The target was methylated-DNA--protein-cysteine methyltransferase.

Target sequence: MHDPQRVYTHLLCIPAGAVTSYAILARQLSSSPRAVGGALRKNPYAPKVPCHRVIAANGFVGGFMGDWQKAPSGINQSKKLDLLKAEGVDFTPEGKLIEKEHVWFKGPWKR

Starting antibody Fv, with heavy and light chains each numbered sequentially: VH: QVQLKQSDAELVKPGASVKISCKASGYNLADYYMHWVKQKPEQGLDWIGYILLKFGLIKYNEKFKDKVTLTADKSSSTASMHLNSLTSEDSAVYFCKRFNMRRGYWGQGTTLTVSS VL: DILMTQSHKFMSTSVGDRVSITCKASQDISKFLAWYQQKPGRSPKVLIYSATSRATGVPDRFTGSGSGTDFTLTISNVQSEDLTDYFCQQRFALPWTFGVGTKLELK

Modelled complex:
Amino acid sequence: MHDPQRVYTHLLCIPAGAVTSYAILARQLSSSPRAVGGALRKNPYAPKVPCHRVIAANGFVGGFMGDWQKAPSGINQSKKLDLLKAEGVDFTPEGKLIEKEHVWFKGPWKR
Amino acid sequence: QVQLKQSDAELVKPGASVKISCKASGYNLADYYMHWVKQKPEQGLDWIGYILLKFGLIKYNEKFKDKVTLTADKSSSTASMHLNSLTSEDSAVYFCKRFNMRRGYWGQGTTLTVSS
Amino acid sequence: DILMTQSHKFMSTSVGDRVSITCKASQDISKFLAWYQQKPGRSPKVLIYSATSRATGVPDRFTGSGSGTDFTLTISNVQSEDLTDYFCQQRFALPWTFGVGTKLELK
Repeated sequence: MHDPQRVYTHLLCIPAGAVTSYAILARQLSSSPRAVGGALRKNPYAPKVPCHRVIAANGFVGGFMGDWQKAPSGINQSKKLDLLKAEGVDFTPEGKLIEKEHVWFKGPWKR
Repeated sequence: QVQLKQSDAELVKPGASVKISCKASGYNLADYYMHWVKQKPEQGLDWIGYILLKFGLIKYNEKFKDKVTLTADKSSSTASMHLNSLTSEDSAVYFCKRFNMRRGYWGQGTTLTVSS
Repeated sequence: DILMTQSHKFMSTSVGDRVSITCKASQDISKFLAWYQQKPGRSPKVLIYSATSRATGVPDRFTGSGSGTDFTLTISNVQSEDLTDYFCQQRFALPWTFGVGTKLELK
């Protein structure tokens, strides 16, 4: 299980209180957006392996697997918002990241 | 207004156990990580662990995993840290804190003295 | 574990001066560093988060700089209430680790 495991080990590098983008993570892994998205959707270790810390590059929280820029709906997106809130990462009611400049994680991807 | 009120100082004998409590007000305790930190003079601070009640998440610094048990109770709005098998090395000031990037919400600290 | 080193345990200054306190991480922690002030008998107070951002209510004489491994807290126009302890914390990886502190005292 090499490709999904590489995704999960990279997720572990993202600190609580920080977020990264889907595009940044895919680029870091030299992988396709589909492969990364599949691994994030299928993460059996959530939230200990923190797939909730991956958001859309434009700062919208709902850019993951089928809900690409919508306001949060459904149970999984509500859990994502709750986890990010617990970590001090805040979003507007429309699902837009409030403190974009201070919370973005772009590396280092090695611990 | 977020406040964290910790239990009073404790003087205990080696080998005993103690519970240090942290009562949260002004927010729902279950929704946020509660962290615990140990401070000894001249040695700085050690991160002990956290609990996030809503998701049942508990994590311990490996250094403390056999010493500490973290719990939280939503109905009393209280997080607690249980320390077992106390030695003089456990004498310290202990803080609860709710993580926040911009403000930091700290309890006032609880002094634990382990003395024979 | 990431080691946070503050090379000066004590620093002397005068009211009105400018002083810089340094902190080094044993590995690249990006900007995930906080600075704290702690007065005797009190809980720590965050001054700077994310290496450079002032926390709520912190006077602008406190500035943070650096990224990666080398970080600096600068206090301009030092006030008498600033003559206390300062320490850094990395927020990059668990376990969170702290510098042992620098005490700022009157020359």

All structures were computed models, and the binding outcomes drawn from them were predictions rather than measurements.

## Variant 1: light 91, 92 and 94

Light Arg91 to Tyr, Phe92 to Ile and Leu94 to Glu, all in CDR-L3, together ranked better and became the baseline. Ile92 kept the contacts with target Phe105 and Pro108 and added Pro15, suggesting that a branched side chain suited this nonpolar patch. Position 91 still only grazed target Pro15, while position 94 lost a faint contact with target Arg111. No single substitution could be credited.

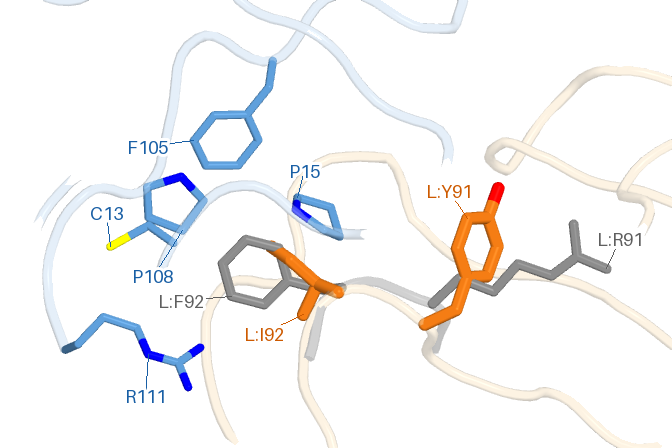
Light Phe92 to Ile and Arg91 to Tyr near target Pro15, Phe105 and Pro108, with old side chains gray, new ones orange and target residues blue. Each close-up shows one of several predicted models, with close polar atoms joined by dashes; the text follows the consensus of the predictions, so the two can differ.

## Variant 2: heavy 55 and 102, light 32

With heavy Phe55 to Val, heavy Arg102 to Lys and light Phe32 to Met, predicted affinity fell sharply. In the baseline, which was kept, Phe55 lay against target Lys79, Asp82 and Leu83, Arg102 paired with target Glu99, and Phe32 covered target Pro15, Ala18 and Phe105. Removing two rings may have cost packing, but the variant could not be placed reliably enough to tell.

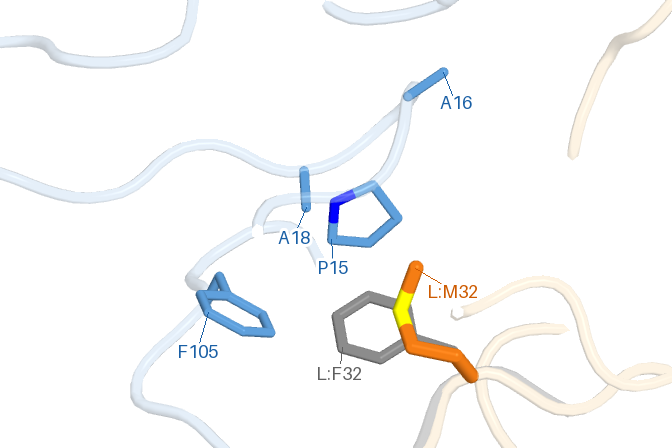
Light Phe32 to Met, overlaid on the earlier pose, near target Pro15, Ala18 and Phe105.

## Variant 3: heavy 33

Heavy Tyr33 to Leu in CDR-H1 ranked about the same and was not kept. Leucine lost the hydrogen bond to target Glu87 but still rested against it, and its backbone bonded to that of target Ala86. The tyrosine hydroxyl therefore appeared dispensable.

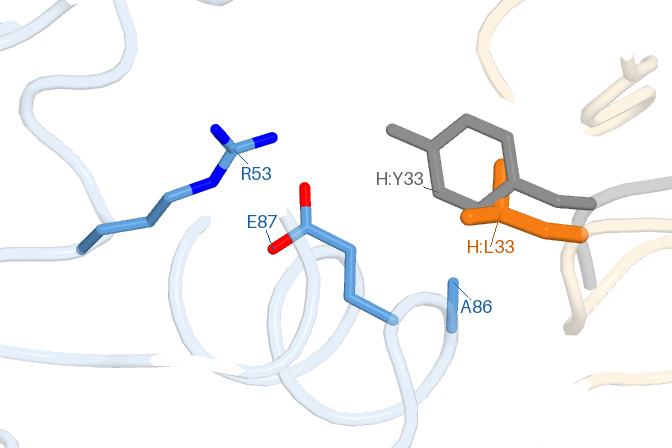
Heavy Tyr33 to Leu beside target Ala86 and Glu87.

## Variant 4: heavy 101

Heavy Met101 to Pro increased predicted affinity and entered the baseline. Both residues only skimmed the target, but contacts shifted elsewhere. Heavy Arg102 exchanged its salt bridge with target Glu99 for a hydrogen bond to the Gly88 backbone, and heavy Asp31 paired with target Lys85. Because proline restricts the backbone, it may have helped by shaping CDR-H3.

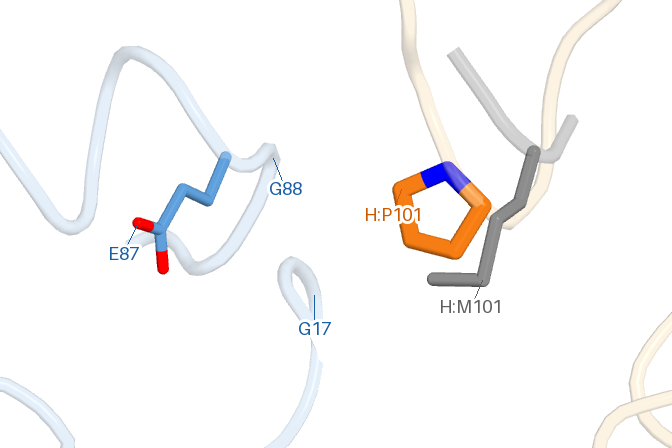
Heavy Met101 to Pro near target Gly17, Glu87 and Gly88.

## Variant 5: light 30

Light Ser30 to Leu in CDR-L1 ranked far worse and was dropped. Serine had brushed target Gly107 and Pro108, whereas leucine met Cys13. Light Asp28 left target Pro108, and heavy Arg102 lost a salt bridge to target Asp90 and approached the like-charged Lys100. The larger side chain may have displaced the binder.

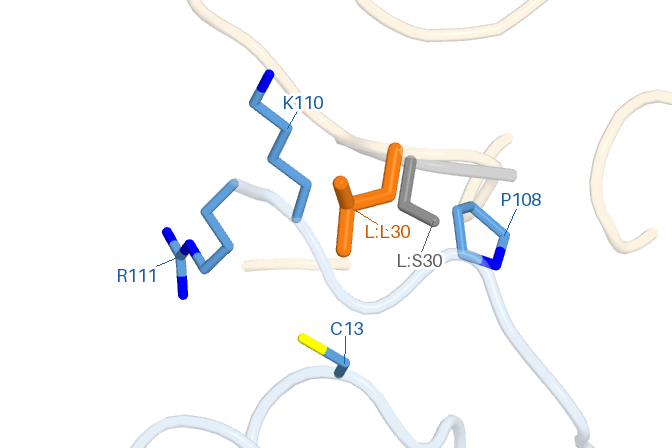
Light Ser30 to Leu near target Cys13 and Pro108, with the old binder overlaid on the new pose.

## Variant 6: heavy 101, light 92

Two reversions, heavy Pro101 to Met and light Ile92 to Phe, came out behind in the prediction, so the baseline stood. Phe92 touched the same residues as isoleucine, while heavy Arg102 returned to target Glu99 and released Gly88. This fitted a loop-shaping role for proline, although the two effects were not separated.

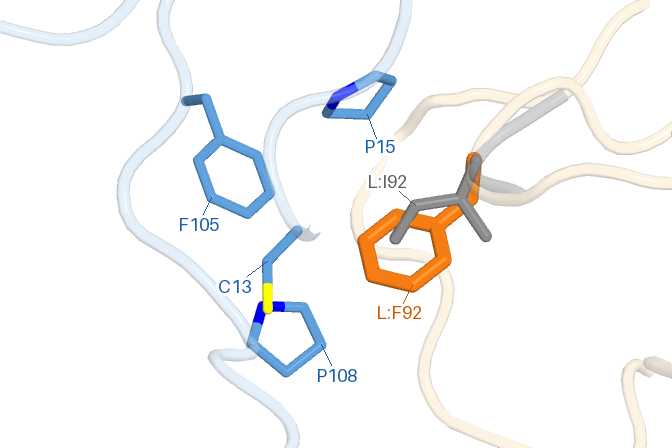
Light Ile92 to Phe against target Pro15, Phe105 and Pro108.

## Variant 7: heavy 32, light 49 and 92

The predicted effect of heavy Tyr32 to Val, light Tyr49 to Arg and light Ile92 to Val was negative, and none was kept. All three sites loosened. Val32 gave up most of the packing against target Lys85 and Ala86, framework Arg49 left target His102, and the shorter Val92 scarcely reached target Pro15, Phe105 and Pro108.

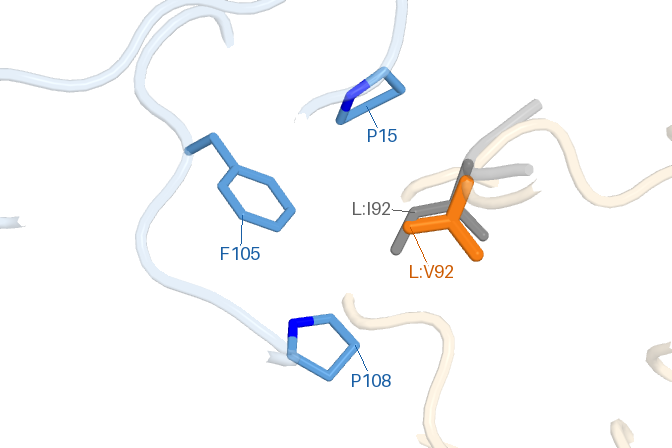
Light Ile92 to Val near target Pro15, Phe105 and Pro108.

## Variant 8: heavy 55, light 49

Heavy Phe55 to Gln with light Tyr49 to His left predicted affinity about level and the baseline unchanged. Gln55, in CDR-H2, retained target Lys79 and Leu83 but not Asp82, while His49 made no lasting contact with target His102. A ring at position 55 thus seemed unnecessary if the side chain still reached the helix.

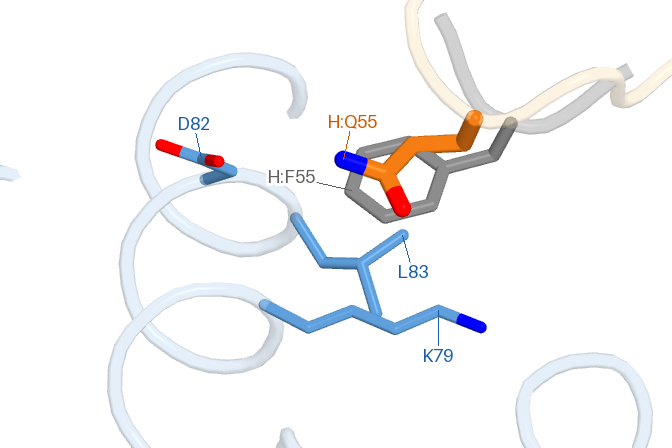
Heavy Phe55 to Gln beside target Lys79, Asp82 and Leu83.

## Variant 9: heavy 100, light 32

After heavy Asn100 to Asp and light Phe32 to Leu, predicted affinity decreased, and the baseline held. Leu32 kept target Pro15 but lost Ala18 and Phe105, suggesting that a broad ring spanned this patch better. Asp100 lost a marginal contact with target Gly88 and brought negative charge toward an acidic region, another possible cost.

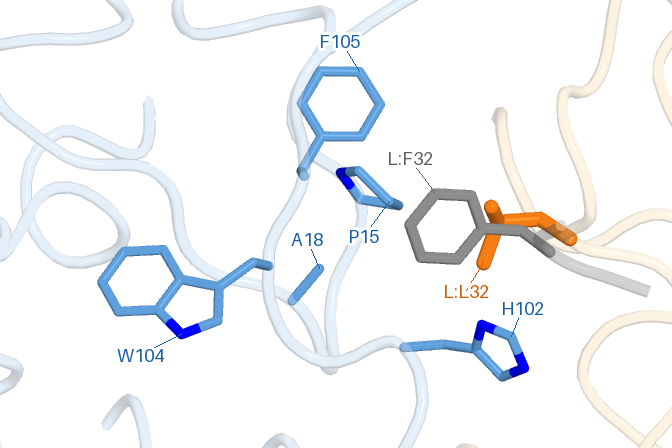
Light Phe32 to Leu near target Pro15, Ala18 and Phe105.

## Variant 10: heavy 32, light 30

Heavy Tyr32 to Glu with light Ser30 to Gln came out far behind in the prediction and was discarded. Gln30 gained a hydrogen bond to the target Gly107 backbone, which serine had only approached. However, Glu32 surrendered the ring's packing against target Lys85 and Ala86, and heavy Asp31 lost its salt bridge. These losses plausibly outweighed the new bond.

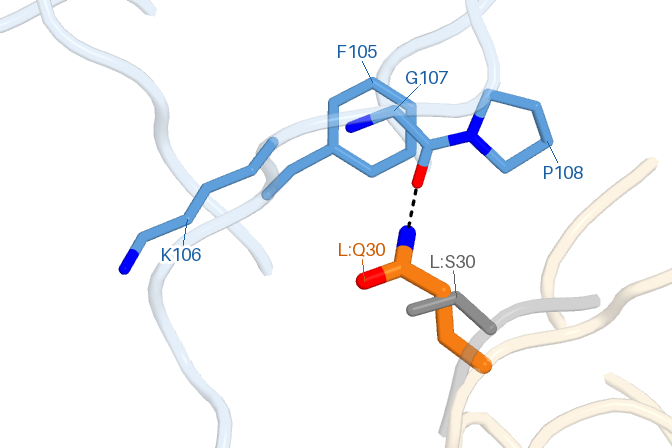
Light Ser30 to Gln beside target Gly107 and Pro108.

## Variant 11: light 50 and 53

Light Ser50 to Thr and Ser53 to Pro, in CDR-L2, ranked level with the baseline and were not adopted. Both positions still leaned on target His102. Proline could not make the hydrogen bond that Ser53 had formed with it, but that bond apparently mattered little here.

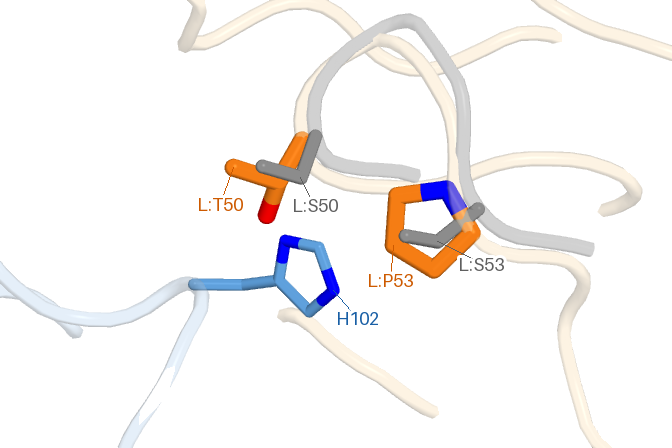
Light Ser53 to Pro and Ser50 to Thr around target His102.

## Variant 12: heavy 33, light 49 and 92

Combining heavy Tyr33 to Ala, light Tyr49 to Arg and light Ile92 to Leu had a strongly negative predicted effect, leaving the baseline in place. Leu92 preserved isoleucine's contacts, but Arg49 again left target His102. Ala33 lost target Glu87, which leucine had retained in variant 3, so bulk at this position probably mattered.

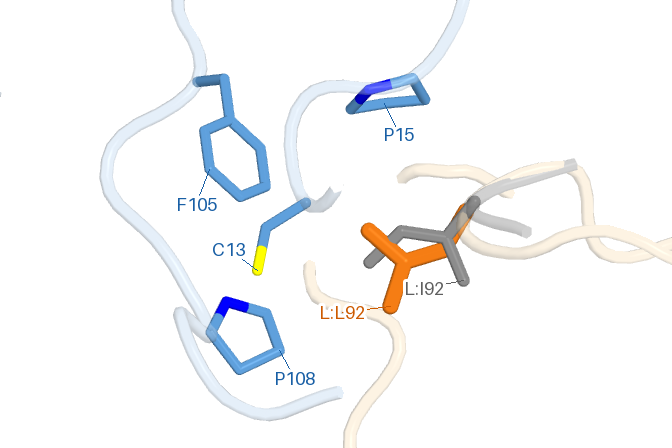
Light Ile92 to Leu against target Pro15, Phe105 and Pro108.

## Variant 13: heavy 52 and 102, light 28

Heavy Leu52 to Ile, heavy Arg102 to Thr and light Asp28 to Ile ranked worse and were set aside. Short, neutral threonine lost arginine's bonds to target Gly88 and Asp90, a likely penalty. Ile52 also drew back from target Ala86, while position 28 stayed on target Pro108.

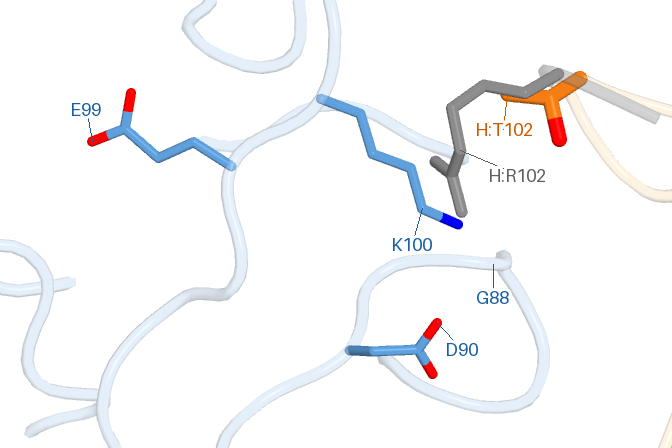
Heavy Arg102 to Thr near target Gly88, Asp90, Glu99 and Lys100.

## Variant 14: heavy 55, light 32

Heavy Phe55 to Tyr and light Phe32 to Trp made little difference to predicted affinity and were not carried forward. Tyr55 hydrogen-bonded to target Asp82 but lost Leu83, and Trp32 added target Val103 and Trp104 to the old footprint. Larger aromatics seemed to fit, without net benefit.

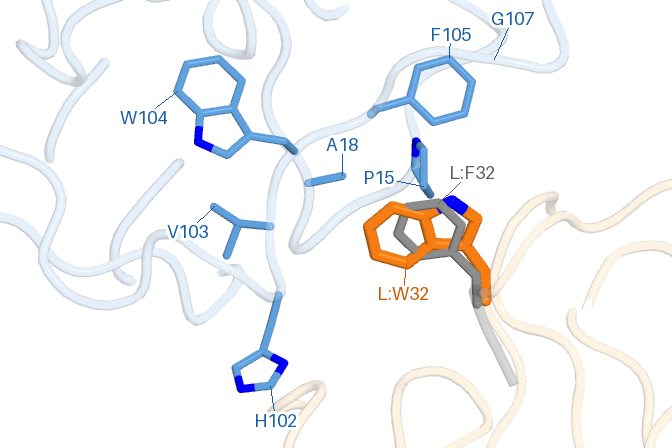
Light Phe32 to Trp near target Pro15, Ala18, Val103, Trp104 and Phe105.

## Variant 15: light 93

Light Ala93 to Ser was neutral in the prediction, and the baseline remained. Neither side chain engaged the target steadily, so the added hydroxyl presumably had no partner there.

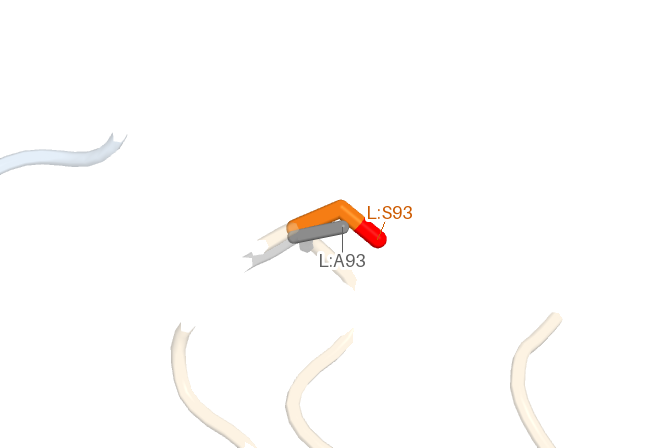
Light Ala93 to Ser, with no target residue close enough to draw.

## Variant 16: heavy 99, light 49

With heavy Phe99 to Ile and light Tyr49 to His, predicted affinity rose, and both were kept. Ile99 held target Glu87 but released Ala16 and Gly17, while His49 stayed against target His102. Heavy Asn100 gained a hydrogen bond to the target Glu87 backbone, and heavy Arg102 traded target Asp90 for Glu99 and His102. The smaller residue may have let CDR-H3 settle differently, though its effect was not isolated.

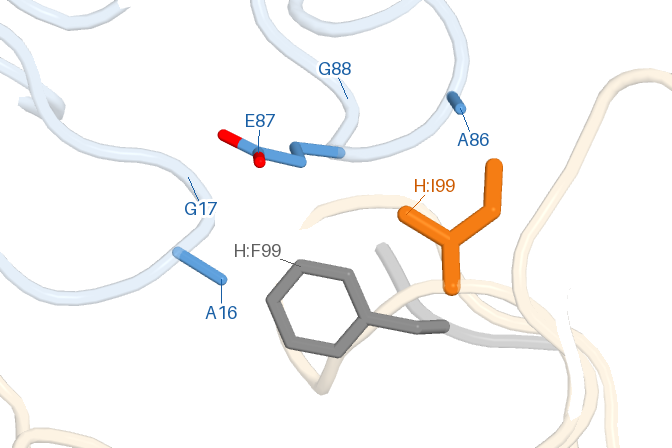
Heavy Phe99 to Ile near target Ala16, Gly17 and Glu87.

## The resulting design

Variant 16 was the best overall and ranked far better than the start, with a confidently modelled interface. It carried heavy Ile99 and Pro101 and light His49, Tyr91, Ile92 and Glu94.

Final sequence: VH: QVQLKQSDAELVKPGASVKISCKASGYNLADYYMHWVKQKPEQGLDWIGYILLKFGLIKYNEKFKDKVTLTADKSSSTASMHLNSLTSEDSAVYFCKRINPRRGYWGQGTTLTVSS VL: DILMTQSHKFMSTSVGDRVSITCKASQDISKFLAWYQQKPGRSPKVLIHSATSRATGVPDRFTGSGSGTDFTLTISNVQSEDLTDYFCQQYIAEPWTFGVGTKLELK

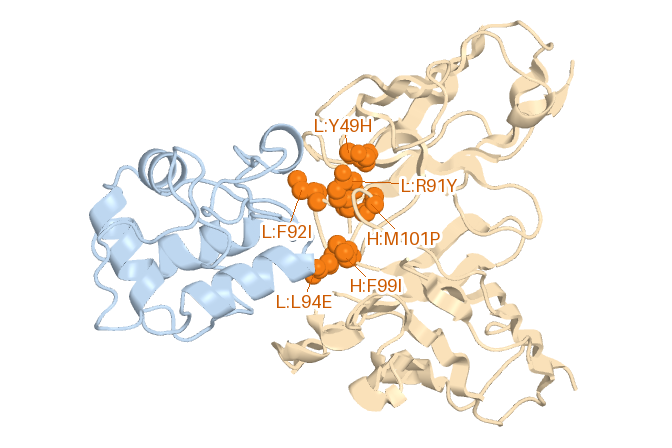
The final complex, with the target pale blue, the binder pale orange and side chains that differ from the start as orange spheres.

Along target Lys79 to Glu87, the predictions favored substantial packing side chains at heavy 32, 33, 52 and 55, flanked by salt bridges from heavy Asp31 and Lys54. In CDR-H3 they favored Pro101 and, alongside light His49, Ile99, with heavy Arg102 and Arg103 meeting the acidic target patch of Asp90 and Glu99. Around target Pro15, Phe105 and Pro108, they favored an aromatic at light 32 and isoleucine at light 92, while light 49, 50 and 53 surrounded target His102.

The clearest thing to avoid was leucine in place of the small serine at light 30. On the less certain evidence of combined substitutions, the predictions also disfavored removing the ring at heavy or light 32, trimming heavy 33 to alanine, replacing heavy Arg102, and placing arginine at light 49.